The target is the bromodomain of Rsc1, a chromatin structure-remodeling complex subunit from Schizosaccharomyces pombe: KPLSSLEARAKVIMRQVRRYRDGSGRQLFAPFERLPDPRMFPEYYQAIEQPMALEVIQKKLSKHRYETIEQFVDDFNLMFDNAKSFNDPSSQVYRDADFLKNYLADVLRLE

The starting binder is a 124-residue nanobody: EVQLVESGGGVVQPGRSLRLSCAASGFTFRLSEMHWVRQAPGKGLEWIGYILILHNTNYNPSLKSLVTISRDDSTNTLYLQMNSLRAEDTAIYYCAKDDDDDFRDPPSGDFDYWGKGTLVTVSS

Numbering runs sequentially along each chain, not by an antibody scheme. Every structure and binding outcome here is predicted, not measured.

The site is mostly helical and has two parts. Target K11, R15, R18, R19 and R21 form a basic ridge, faced by binder E33, Y50, N58 and an aspartate-rich CDR3. Beside it, target Y103, V107 and L110 make a hydrophobic patch, covered by I53 and L54 of CDR2. Each design is built on the best so far, the incumbent.

## Design 1: position 102

Given D102->S, the model would expect essentially unaltered binding. This CDR3 aspartate has no stable partner, and the serine only grazes target R19, so there seems little to lose or gain. The starting sequence remains the incumbent.

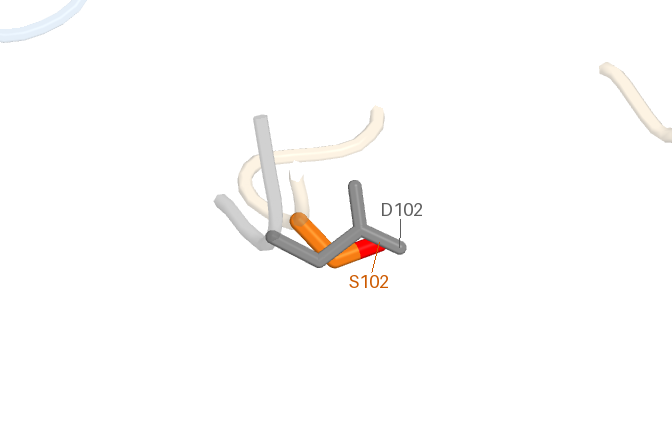
D102->S, with the old side chain gray and the new one orange; target residues, blue in close-ups, are too distant to appear here. The close-ups each come from a single predicted structure, whose polar contacts are dashed; the description keeps to bonds found in a majority of the models.

## Design 2: positions 30, 33 and 105

For the variant with R30->V, E33->I and D105->T, binding probably deteriorates. In CDR1, V30 loses the hydrogen bond to the backbone of target L110, while I33 lies against target R15 and R19 without the glutamate's salt bridges. In CDR3, T105 replaces a salt bridge to target R21 with a hydrogen bond. Lost charge pairing is a plausible cause, though the three effects cannot be separated. None is kept.

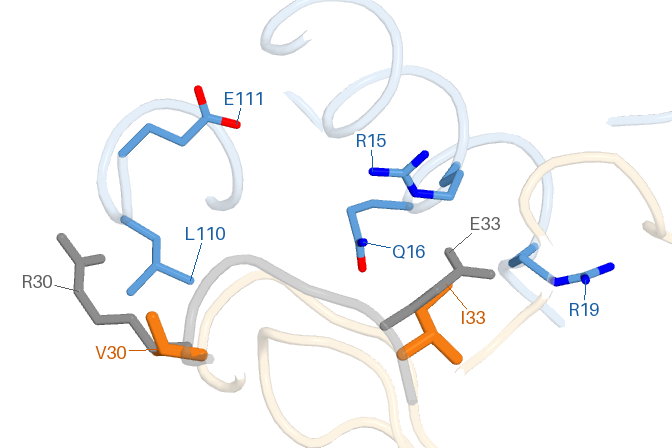
E33->I and R30->V, with target R15, Q16, R19, L110 and E111.

## Design 3: position 103

In this model, F103->N appears to leave the nanobody no better or worse at binding. The CDR3 phenylalanine rests on target M14, R15 and R18, whereas asparagine reaches only R18, and binder E33 loses its bridge to target R19. The ring's packing appears dispensable, but the incumbent stands.

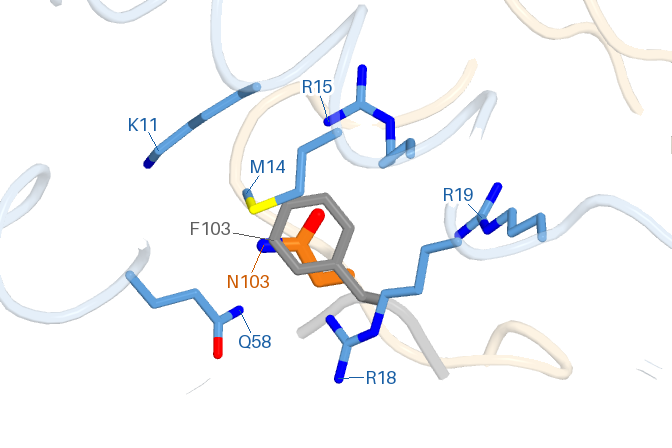
F103->N, with target K11, M14, R15, R18, R19 and Q58.

## Design 4: position 98

For D98->Q, the prediction is better binding. This CDR3 residue trades a salt bridge with target R19 for a hydrogen bond. Binder F103 picks up target Q58, while binder D101 and D105 lose their bridges to target K11 and R21. The contacts do not readily explain a gain, though a longer, neutral side chain may sit more comfortably in so acidic a loop. This becomes the incumbent.

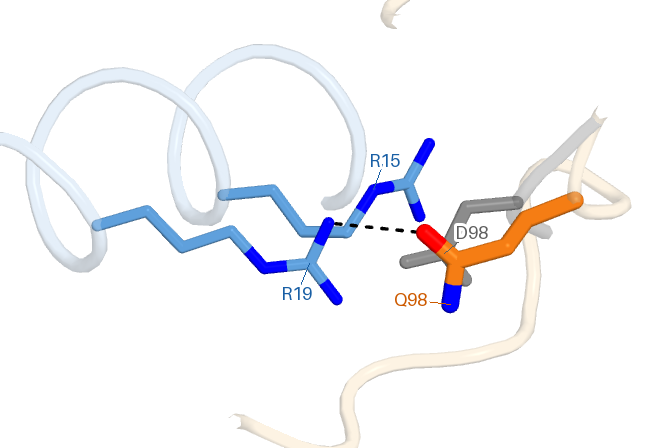
D98->Q beside target R15 and R19.

## Design 5: positions 52, 54 and 104

With L52->R, L54->I and R104->E, predicted recognition of the target is far poorer than the incumbent's. In the incumbent, L52 of CDR2 lies against target Q16 and R19, L54 covers the hydrophobic patch, and the backbone of CDR3 R104 bonds to target R19. The variant cannot be placed reliably, so its contacts are unknown. An arginine facing the basic ridge could be repelled, but any of the three may contribute. All are dropped.

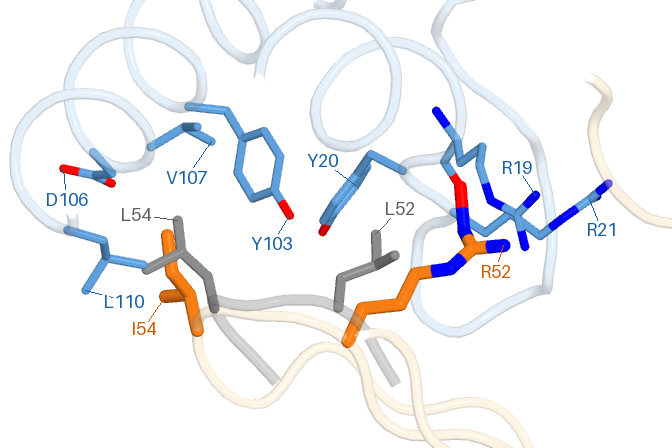
L54->I and L52->R, with target R19, Y20, R21, Y103, D106, V107 and L110.

## Design 6: position 33

E33->W gives a much worse predicted binder. The glutamate bridges target R15 and R19 and hydrogen-bonds to Q16; with tryptophan, no dependable binding orientation emerges. The indole removes the charge and may also crowd the centre of the site. E33 stays.

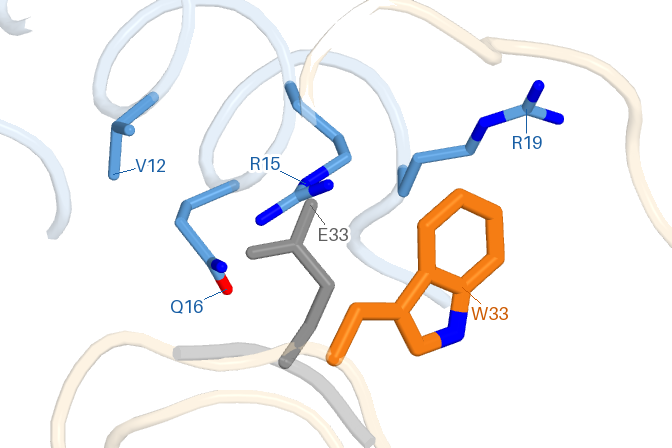
E33->W among target V12, R15, Q16 and R19.

## Design 7: position 56

Given N56->E, binding is expected to stay about level. This CDR2 residue keeps its contact with target Y20, gives up a hydrogen bond to the backbone of target R21 and gains packing against target Y103. The exchange may simply balance out, and N56 is retained.

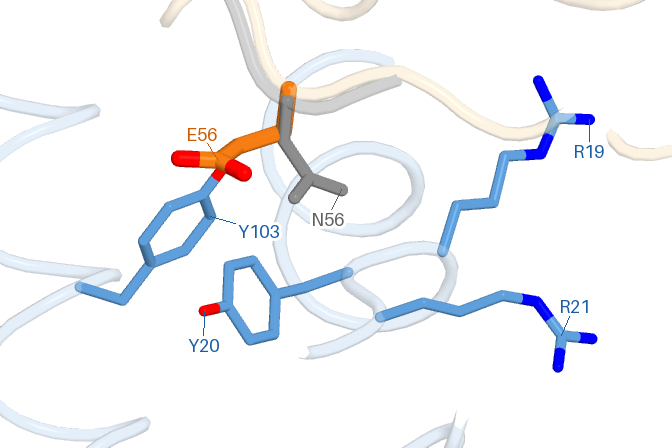
N56->E, with target R19, Y20, R21 and Y103.

## Design 8: position 54

For the L54->M variant, binding probably weakens. Both side chains touch target Y103 and D106, but methionine contacts L110 in place of V107. New CDR3 contacts with target K11 and R19 do not make up the difference. Compact, branched leucine presumably fits this helical surface better than a flexible chain, and it stays.

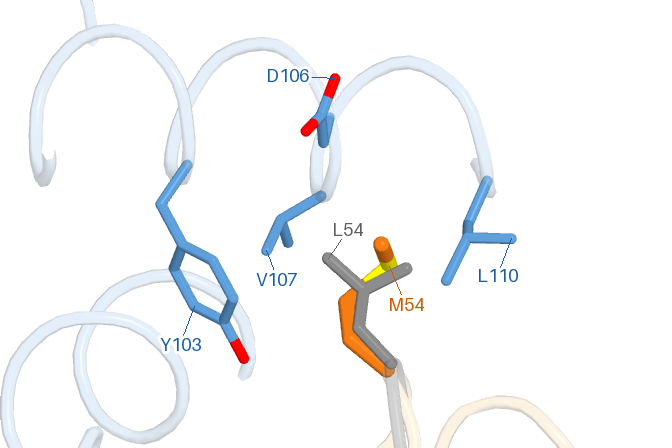
L54->M against target Y103, D106, V107 and L110.

## Design 9: positions 50, 98 and 100

In this model, Y50->F, Q98->I and D100->L together appear to make binding worse. Removing the hydroxyl at CDR2 position 50 and the amide at 98 costs both their hydrogen bonds to target R19. Binder L100 keeps a backbone bond to target R15, while its packing shifts from target V12 to A8. Binder E33 also lets go of target Q16. Hydrophobic contact seems a poor substitute for this polar network, though no single mutation can be blamed. The incumbent holds.

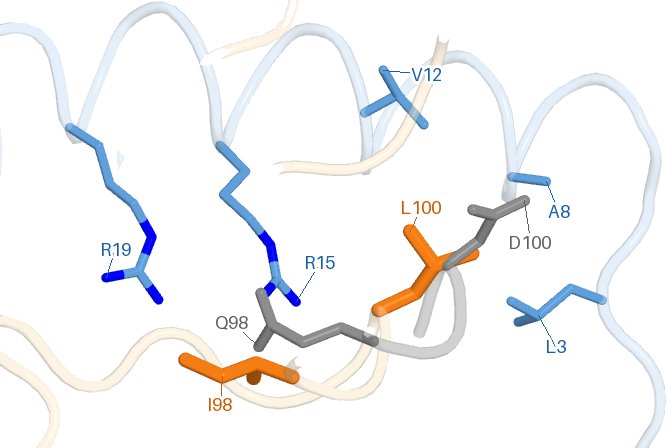
D100->L and Q98->I, with target L3, A8, V12, R15 and R19.

## Design 10: position 101

For D101->Y, the computed verdict is worse binding. The CDR3 aspartate touches target L3; tyrosine keeps that contact and adds A8, while binder F103 loses target Q58. An acid near target K11 may be worth more than the extra packing, even though the incumbent shows no salt bridge there. D101 is retained.

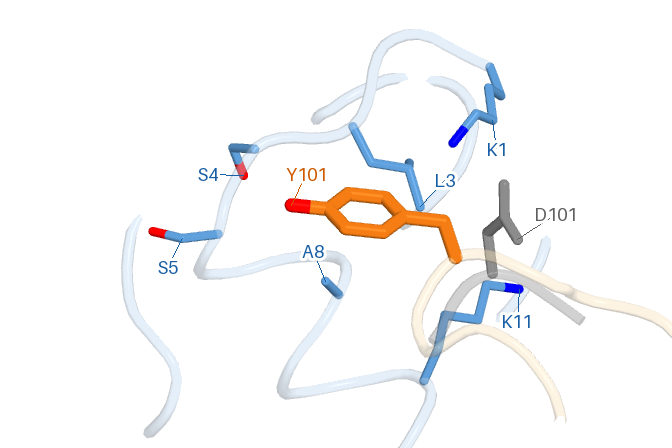
D101->Y near target K1, L3, S4, S5, A8 and K11.

## Design 11: position 33

In the E33->S variant, modelled recognition is far poorer than in the incumbent. Serine preserves the hydrogen bond to target Q16 but loses the salt bridges to R15 and R19, along with the packing against R15. Since a small side chain and a large one both fare badly, the likeliest common cause is the missing carboxylate. E33 stays.

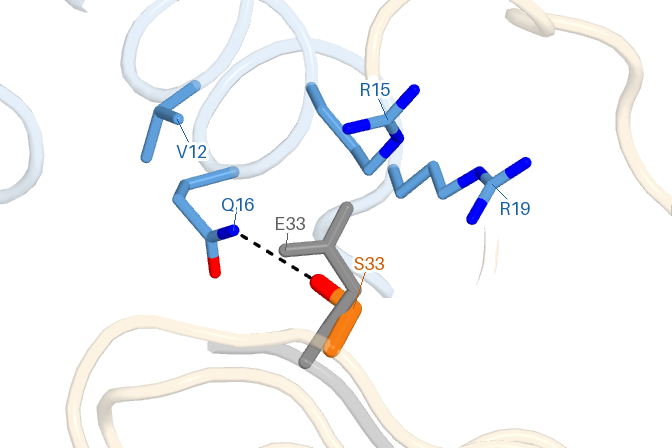
E33->S among target V12, R15, Q16 and R19.

## Design 12: position 50

Y50->E gives a better predicted binder. Tyrosine lies against target R19 and bonds to its backbone, whereas glutamate pairs with its charge. Binder N58 takes over the backbone bond, so that arginine is now held at both ends. This plausibly outweighs the contacts that binder L31, L52 and N56 lose. E50 joins Q98 in the incumbent.

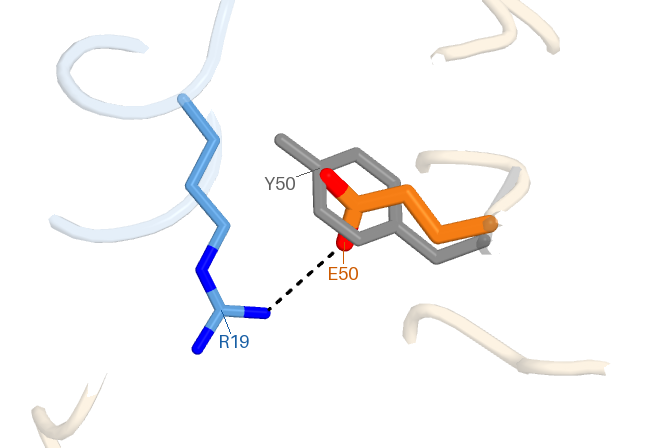
Y50->E beside target R19.

## Design 13: position 105

Given D105->E, the model expects much the same binding. In this incumbent the aspartate pairs with target R18, and the longer glutamate reaches R19 as well. That extra bridge may add little because binder E33 and E50 already serve the same arginine. The mutation is not carried forward.

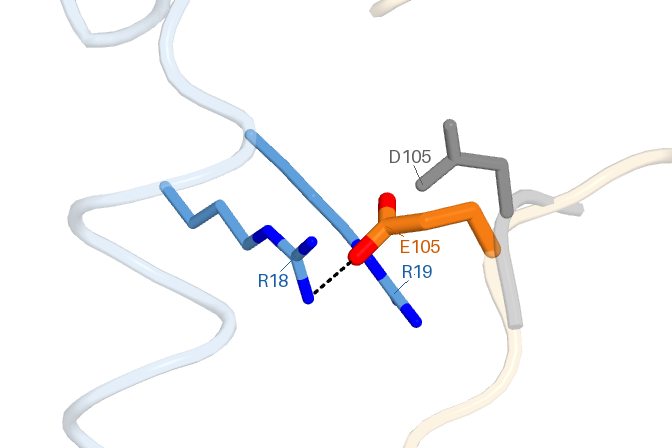
D105->E, with target R18 and R19.

## Design 14: position 58

With N58->Q in CDR2, binding probably declines. Glutamine still lies against target R21 and now hydrogen-bonds to it, but the bond to the backbone of target R19 is gone. The added methylene may carry the amide past a more useful partner. N58 stays.

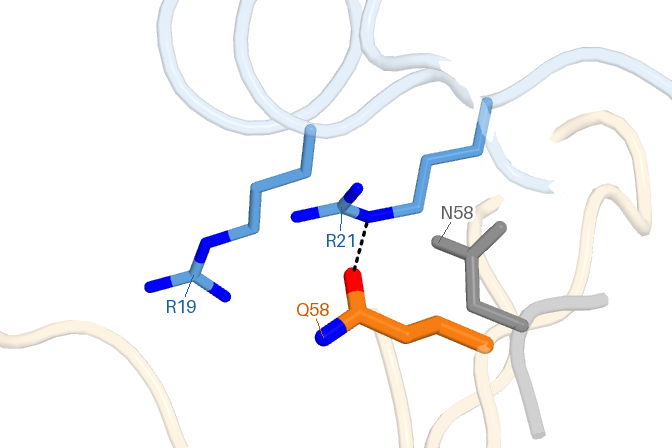
N58->Q, with target R19 and R21.

## Design 15: positions 50, 58 and 100

In this model, E50->D, N58->E and D100->Q appear to leave binding far worse. Binder D50 still bridges to target R19, and Q100 keeps its backbone bond to target R15. Binder E58 gains a salt bridge to target R21 but loses the R19 backbone bond. That loss echoes design 14, yet the contacts do not explain so large a drop or assign it to one mutation. All three are discarded.

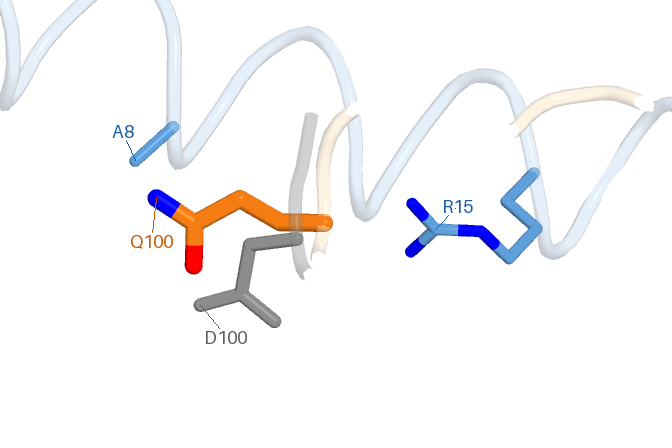
D100->Q, with target A8 and R15.

## Design 16: position 102

For D102->S, now alongside E50 and Q98, the prediction is no real difference. Aspartate only brushes target R15, while serine bonds to it through the binder's main chain. As in design 1, the side chain seems to matter little, and the incumbent is unchanged.

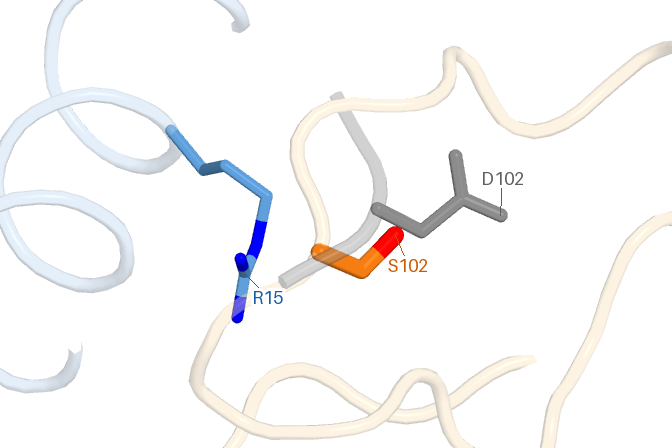
D102->S beside target R15.

## Design 17: positions 50, 102 and 103

With E50->Y, D102->S and F103->D, predicted recognition improves over the incumbent. Binder Y50 regains its packing and backbone bond at target R19, taking the latter back from N58, and S102 makes its main-chain bond to target R15. At binder position 103, packing against target M14 and R15 gives way to a salt bridge with K11.

Taken separately, tyrosine at 50 trails glutamate and S102 is neutral. That makes the new charge pair an attractive explanation, but F103->D is not tested alone, so the gain belongs to the combination. All three enter the incumbent.

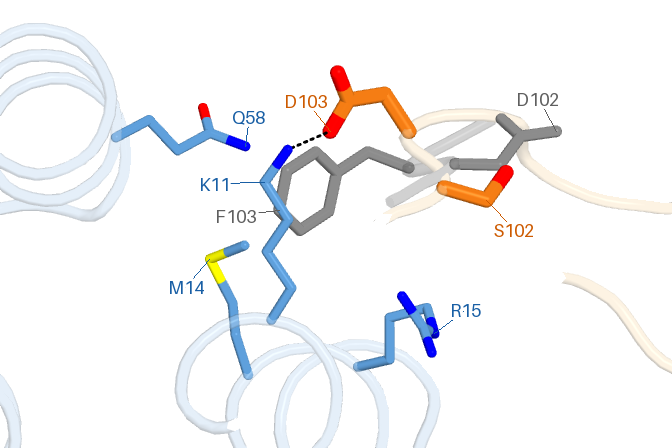
F103->D and D102->S, with target K11, M14, R15 and Q58.

## Design 18: positions 53, 58 and 98

I53->V, N58->S and Q98->P give a much worse predicted binder. In CDR2, V53 retains the contacts with target Q16 and L110, and S58 still touches target R21. Binder P98 loses the hydrogen bond to target R19 and scarcely reaches R15, while binder E33 and D100 lose target Q16 and V12, respectively. Proline may distort the base of CDR3, although the two smaller side chains could also contribute. None is kept.

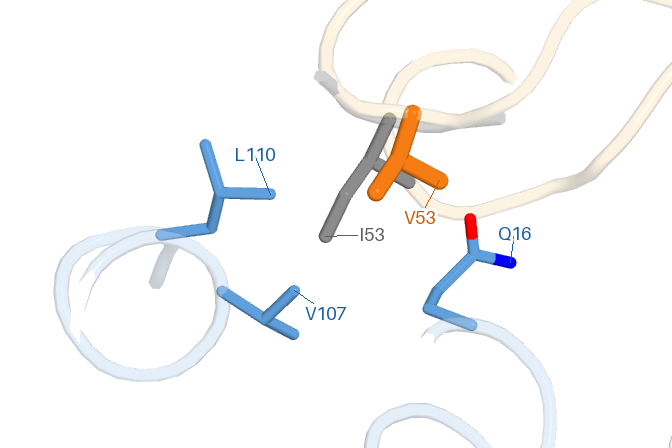
I53->V, with target Q16, V107 and L110.

## Design 19: position 105

Given D105->E on this incumbent, the model would expect binding to be about the same. Either acid bridges target R18 and R19, which suggests that side-chain length matters little here. D105 stays.

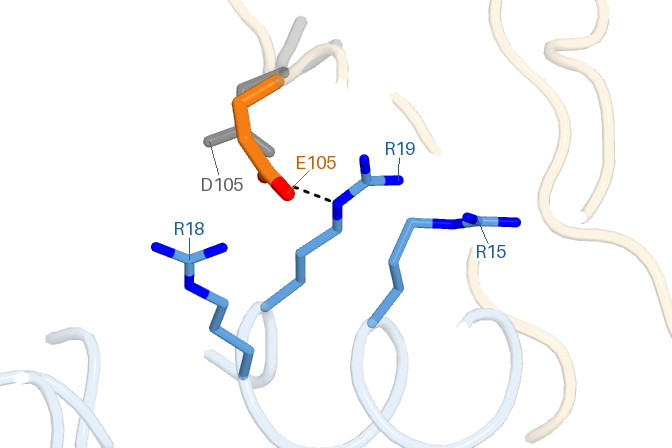
D105->E, with target R15, R18 and R19.

## The best design and what the target wants

Design 17 is the best overall: EVQLVESGGGVVQPGRSLRLSCAASGFTFRLSEMHWVRQAPGKGLEWIGYILILHNTNYNPSLKSLVTISRDDSTNTLYLQMNSLRAEDTAIYYCAKQDDDSDRDPPSGDFDYWGKGTLVTVSS

It differs from the start by D98->Q, D102->S and F103->D, position 50 having returned to tyrosine. It is predicted to bind far better than the start, with a confidently modelled interface.

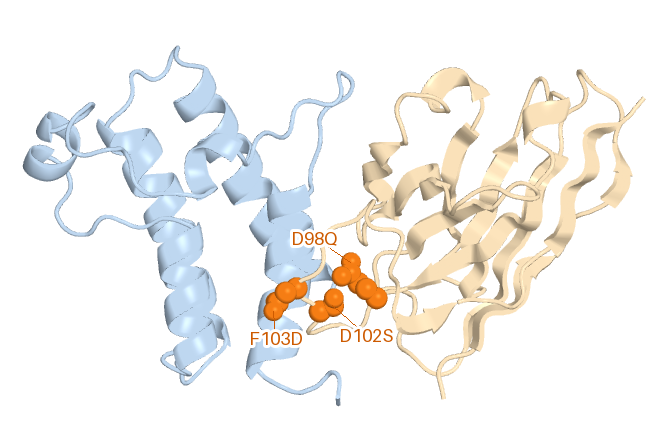
The final complex, with the target pale blue, the binder pale orange and the side chains that differ from the start as orange spheres.

The predictions favor well-placed acids and hydrogen-bonding groups along the target's basic ridge. The clearest case is binder E33, paired with target R15 and R19. Glutamine is preferred to aspartate at binder position 98, so more negative charge is not always better. Position 50 engages target R19 with either glutamate or tyrosine: glutamate wins the direct comparison, but is untested alongside D103. Asparagine suits 58, aspartate suits 101, and either acid serves at 105. Positions 56, 102 and 103 tolerate the changes tried, and the best design has an acid at 103 facing target K11.

On the hydrophobic patch, the models favor leucine over methionine at binder position 54, next to I53. They argue against removing the carboxylate at 33, lengthening 58 or putting tyrosine at 101. More tentatively, since these come only in combinations, they disfavor arginine at 52, proline at 98 and hydrophobic replacements for the polar groups around target R19.